Client: The target is a Cro/Cl family transcriptional regulator from Pseudomonadota.

Target sequence: MEELKHFLNSLSLKEQRDFAERCGTTLGYLRKSISKKSILGAEICVAIERESKGEVTRKHLVPHWEFRWPELIE

Starting binder: SAEEAEELKRKLMRIFESYKRKELSADEAIERMKSLQRPFRKFERSLSEKALKEFYASLFKEGSPVFKNIREKRRARRNQ

This is the structural model for those sequences.
């Protein structure tokens, strides 16, 4: 979640809102989730990884990603 | 439900134990975990965030070292 926070903070406010929209959510939801250390849904995690071009990965977002995506275990 | 959570946890622990006993290779353990992926996602949708965090906290203690070992075994095989 810190990786997502850092990524968003590197963008302008307009870019942050556009990023959230491309992920199928809102900037408010992402900021709240970062603050509360919420468990993001699997689909939103995939979208964040796609839209950040891999700067924020599903492994960054979910500490227990192995249970959710065992196919990613290298 | 609490019953579904305990059943899924039990299945995961059986995979971990079989791997530790060398009854499953690293690849076989991952395949067994993939078979649980769909029930796992359905289960996640049915829980509150608090209950889900508690469920993952209980699994993290047991699963973290197993996943680390699986990654080490696979890395070693790739480097042969």

Consultant: All structures and binding effects discussed here are computed predictions, not laboratory measurements.

Client: What does the first step do, with F16->L in binder helix 1 and F40->I in helix 2?

Consultant: Predicted affinity is essentially unchanged, so the start remains the parent sequence, the best design so far. Position 16 still rests against target F67, and position 40 still only grazes it. Smaller hydrophobic side chains appear tolerable here.

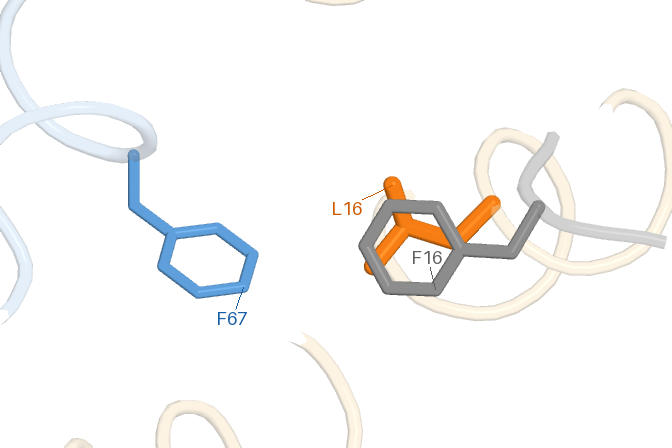
F16->L beside target F67, with the old side chain gray, the new one orange and target residues blue. These views use one predicted model apiece and draw its polar contacts as dashes; the text goes by what most predictions agree on, which may be fewer bonds.

Client: What about K53->A in helix 3?

Consultant: The predicted effect is negative. The lysine hydrogen-bonds to the backbone of target K36 and K37 and lies against target I39. Alanine presumably can do neither, though the variant has no reliable modelled complex.

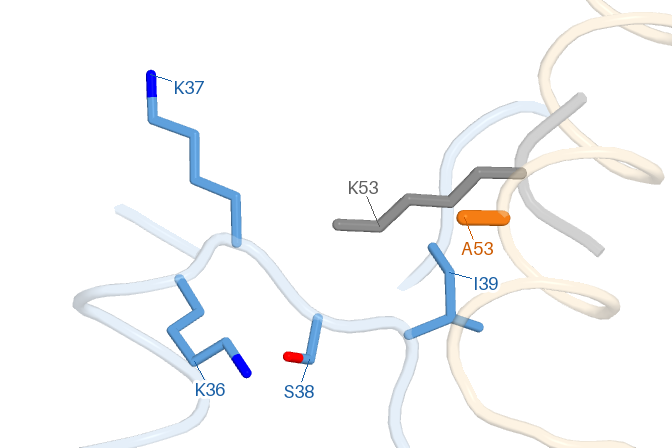
K53->A near target K36, K37, S38 and I39.

Client: And F40->Q with R78->H, near the end of helix 3?

Consultant: This is a poorer predicted binder, with uncertain placement. In the parent sequence, F40 brushes target F67 and R78 hydrogen-bonds to the backbone of target E74. Either added polarity at 40 or shorter reach at 78 could be responsible.

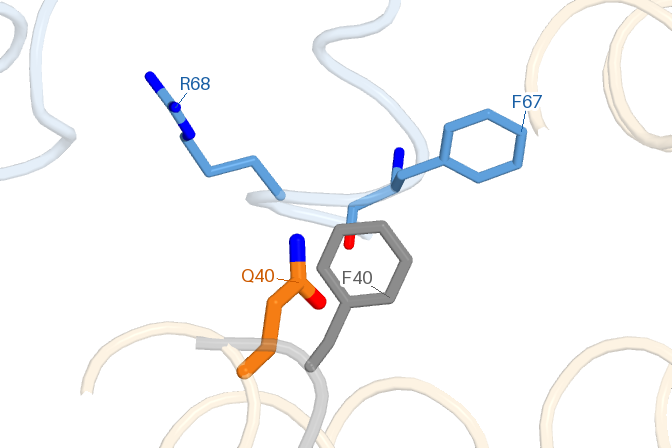
F40->Q near target F67 and R68.

Client: How do L52->K and R71->M fare, both in helix 3?

Consultant: Predicted affinity is lower, and no dependable pose emerges. One swap puts a charge where leucine meets target I39; the other removes the charge that pairs with target E66. Their costs cannot be separated.

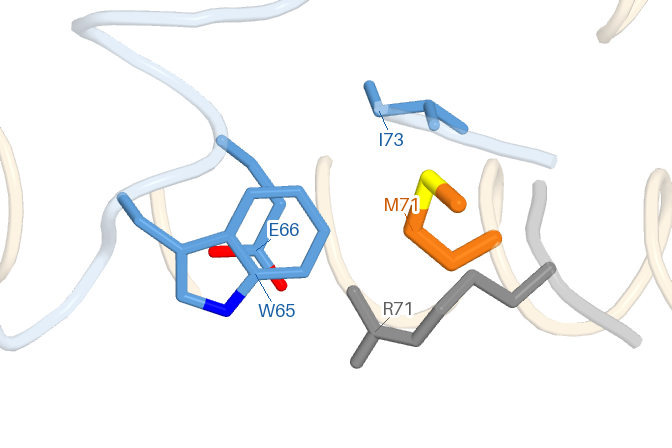
R71->M near target W65, E66 and I73.

Client: What happens with E44->K in helix 2?

Consultant: The predicted effect is strongly negative. Binder E44 forms a salt bridge with target R68, so lysine probably turns attraction into repulsion. Its own contacts are unresolved.

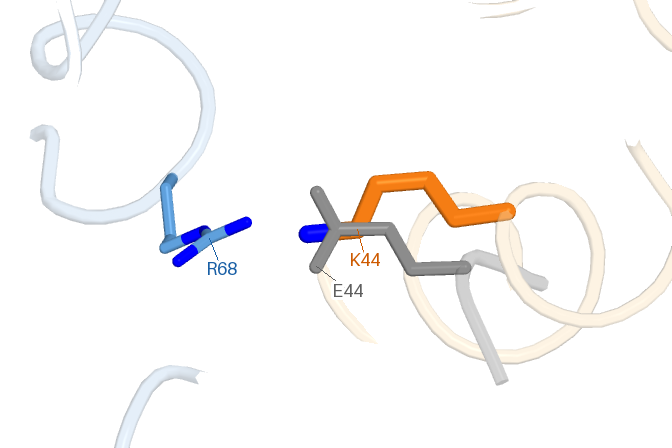
E44->K beside target R68.

Client: And F60->M in helix 3?

Consultant: Predicted affinity is higher, and this becomes the parent sequence. F60 has no consistent target contact, whereas methionine settles against target H64 and F67. Its flexible chain may fit where a rigid ring cannot.

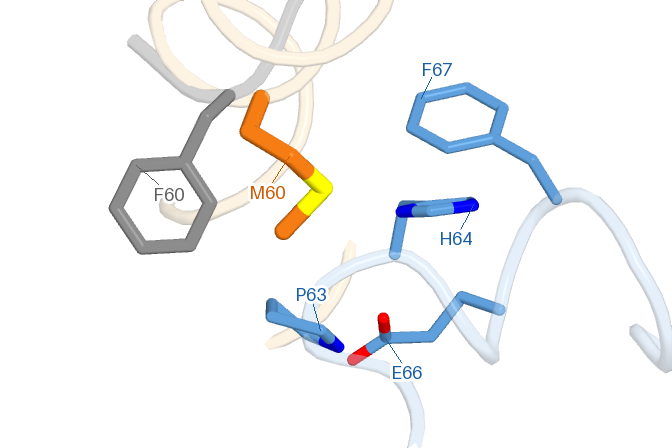
F60->M near target P63, H64, E66 and F67.

Client: What about I30->F in binder helix 2 with F67->M in binder helix 3?

Consultant: That is a much poorer predicted binder, without a trustworthy pose. Binder I30 normally touches target P70 and I73, while binder F67 meets target E66, F67 and I73. Adding a ring at one site and removing one at the other may spoil this shared surface.

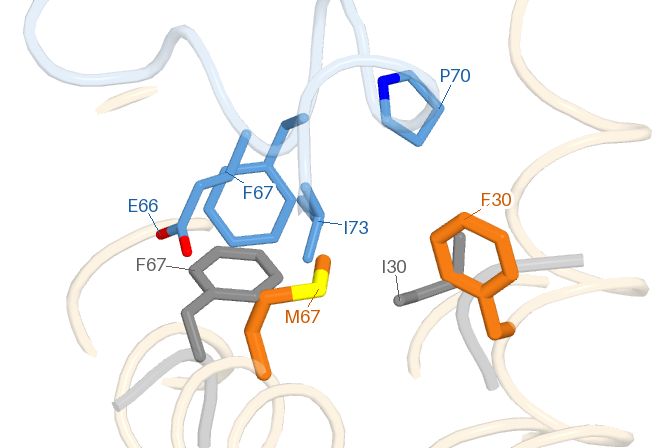
Binder swaps F67->M and I30->F near target E66, F67, P70 and I73.

Client: How does E44->D do alongside L59->A in helix 3?

Consultant: Predicted affinity is far lower, and the binding geometry is uncertain. Aspartate keeps the charge but may fall short of target R68, while alanine trims away a side chain that covers target F67. Either shortening could matter.

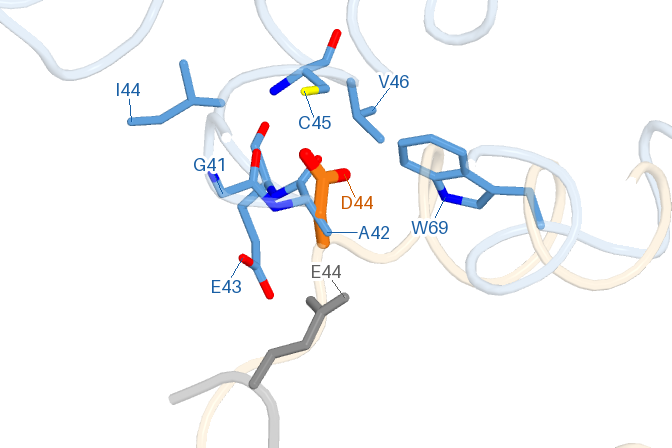
E44->D, with the variant overlaid on the parent's pose, near target A42, E43 and W69.

Client: And E49->W with Y56->R, both in helix 3?

Consultant: The predicted effect is large and negative, with no reliable complex to inspect. E49 hydrogen-bonds to target S38 and the backbone of I39, and Y56 leans on target H64 and F67. A bulky ring may suit the first site poorly, as may a charge at the second.

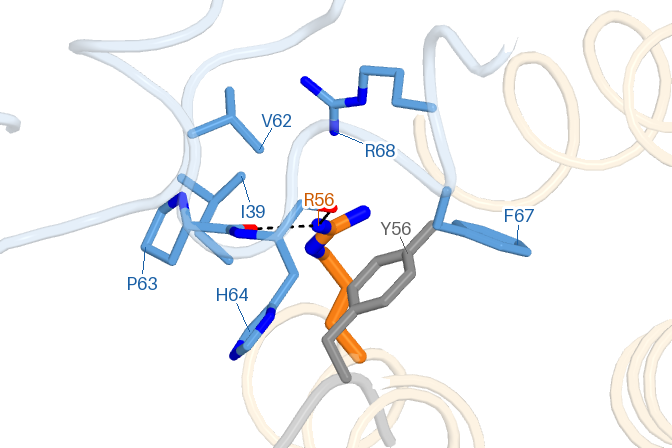
Y56->R near target I39, H64, F67 and R68.

Client: What does Y56->T with R78->N give?

Consultant: A better predicted binder, and both swaps enter the parent sequence. Threonine keeps the contact with target H64 but not F67, and asparagine loses the hydrogen bond to target E74. Binder F40 and E44 now engage target H64, and M60 trades target F67 for P63, though I30 and E49 also give up contacts. A smaller residue 56 may let its neighbours close in, but this step does not isolate it.

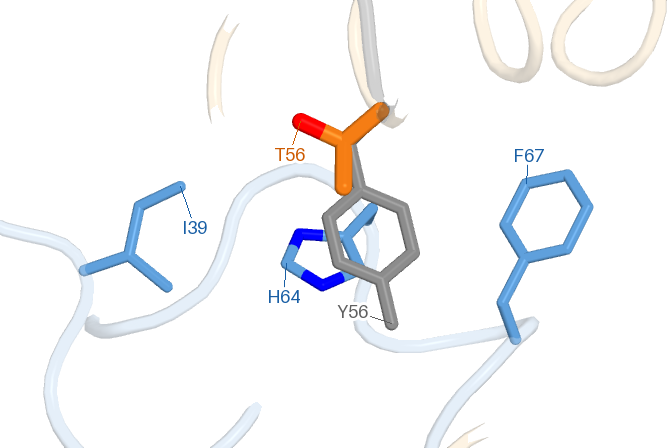
Y56->T near target I39, H64 and F67.

Client: What about R41->D in helix 2 with N78->R?

Consultant: The predicted effect is positive, so both carry forward. Arginine at 78 regains the backbone of target E74, and M60 returns from target P63 to F67. Position 41 loses its hydrogen bond to the backbone of target R68 and finds no steady partner. The restored arginine may outweigh that loss, or less positive charge near target R68 may help.

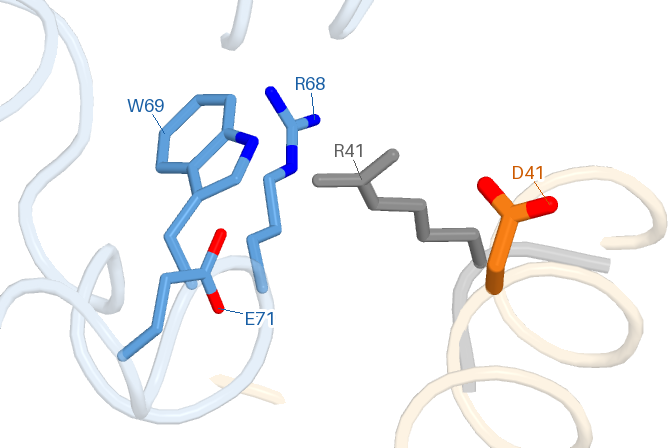
R41->D near target R68, W69 and E71.

Client: And E44->R?

Consultant: Predicted affinity is much lower. Glutamate hydrogen-bonds to target H64 and pairs with R68; arginine instead reaches the backbone of target I39 and puts positive charge beside R68. Binder D41 picks up a salt bridge to target R68, apparently too little compensation, while F16 and M33 lose touch with target F67.

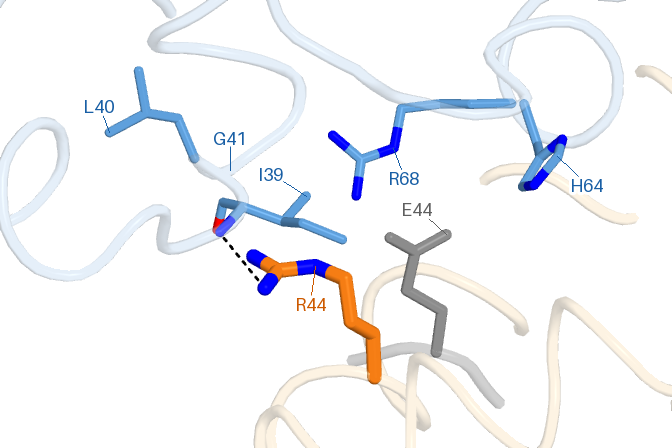
E44->R near target I39, H64 and R68.

Client: How about Q37->D in helix 2 with E49->S?

Consultant: This pair has a strongly negative predicted effect. Q37 hydrogen-bonds to target E71 and the backbone of R68, and lies against P70. Aspartate holds none of these, perhaps being too short and repelled by E71. Serine at 49 loses the hydrogen bond to target S38 and hardly reaches it.

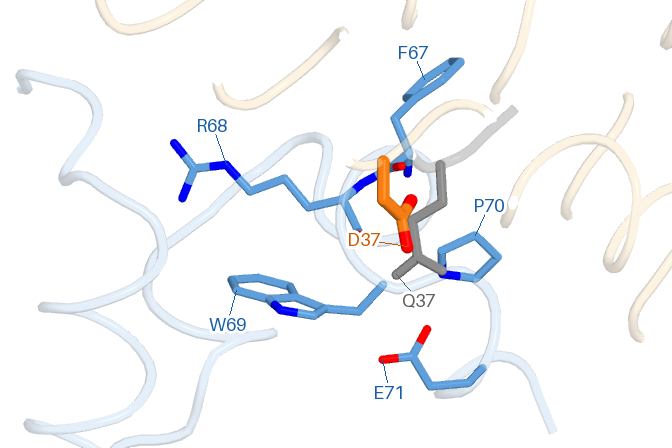
Q37->D near target R68, P70 and E71.

Client: What do L52->I and T56->L do?

Consultant: They make a far poorer predicted binder. The positions still contact target I39 and H64, respectively, so their own contacts do not explain it. Binder E49 loses its hydrogen bond to target S38, gaining the I39 backbone instead, and K53 loses the backbone of target K36. The altered shapes may shift helix 3.

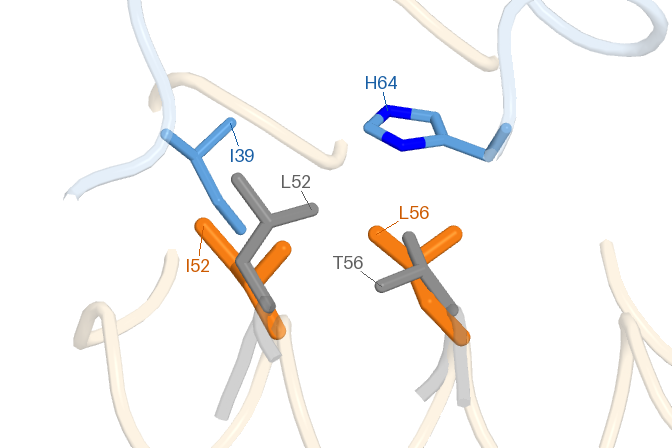
T56->L and L52->I beside target I39 and H64.

Client: And E44->L?

Consultant: Predicted affinity is sharply lower. Leucine only skims target H64 and R68, without the hydrogen bond or salt bridge, and binder R45 loses its bridge to target E43. Since a neutral residue also fares badly, repulsion alone seems insufficient to explain this position; glutamate's own bonds probably matter.

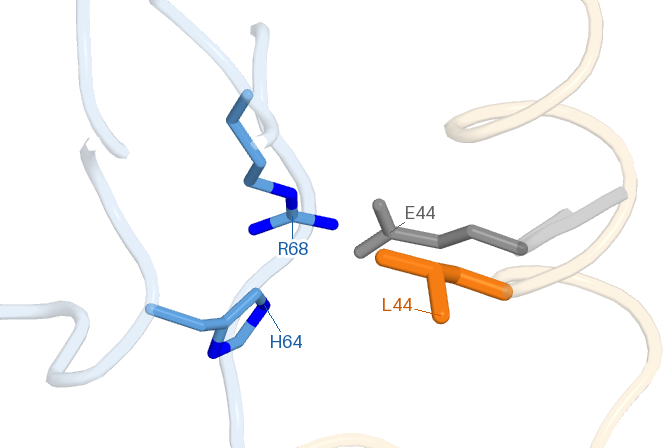
E44->L beside target H64 and R68.

Client: What about K34->M in binder helix 2 with binder F67->Y?

Consultant: The predicted effect is very negative, and the variant cannot be placed confidently. K34 lies along target P70 and E71, where its charge may help. Tyrosine adds a hydroxyl that may crowd target E66, F67 or I73. Neither swap can be singled out.

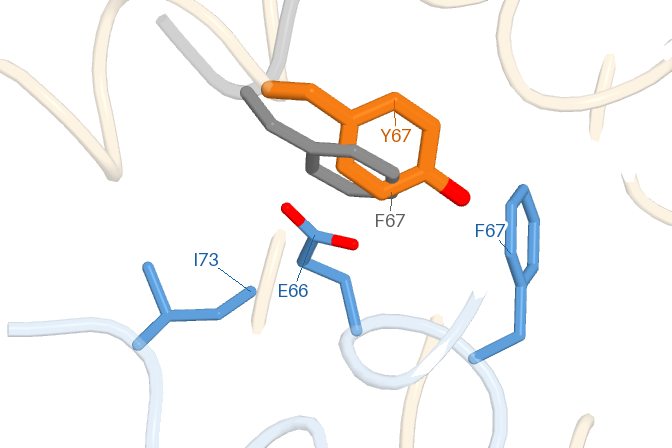
Binder F67->Y, with the variant overlaid on the parent's pose, near target E66, F67 and I73.

Client: And Q37->M with L52->V?

Consultant: This is a much poorer predicted binder. Methionine touches target F67 but forfeits glutamine's hydrogen bonds, and the shorter valine scarcely reaches target I39. Binder M33 and F40 also lose target F67, so both polar and hydrophobic losses may contribute.

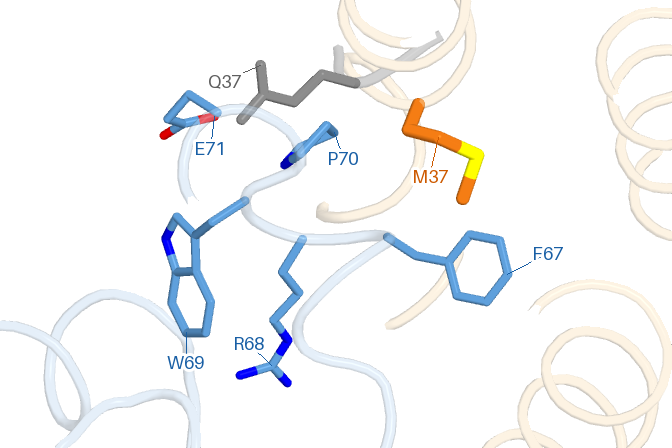
Q37->M near target F67, R68, P70 and E71.

Client: Which design ranks highest overall?

Consultant: The one carrying R41->D, Y56->T and F60->M, with R78 as in the start. Its predicted affinity is far higher than the starting binder's, and its interface is modelled with confidence.

Its sequence is: SAEEAEELKRKLMRIFESYKRKELSADEAIERMKSLQRPFDKFERSLSEKALKEFTASLMKEGSPVFKNIREKRRARRNQ

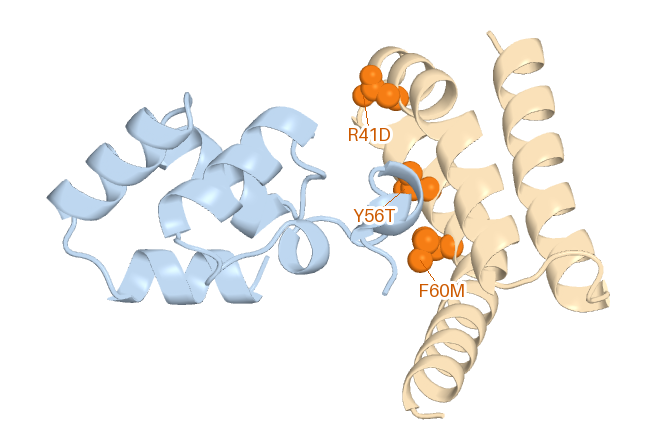
The whole final complex, with the target pale blue, the binder pale orange and side chains that differ from the start as orange spheres.

Client: What does this target want from a binder?

Consultant: The predictions favor hydrophobic cover for target F67, supplied by binder L12, F16, M33, F40, L59, M60 and F67, with I30 and K34 extending over target P70. Methionine at 60 is the only gain traced to a single swap. They also favor leucine at 52 against target I39 and, on evidence from paired swaps, compact threonine at 56 beside target H64.

Around that core, the clearest preference is glutamate at 44, facing target H64 and R68. The favored design also hydrogen-bonds through binder Q37, E49, K53, R74 and R78, often to the target's backbone, and pairs R45 and R71 with target E43 and E66.

The predictions argue against positive charge or leucine at 44 and alanine at 53. Less directly, because the swaps come in pairs, they disfavor replacing binder Q37, L52 or F67, even with similar side chains.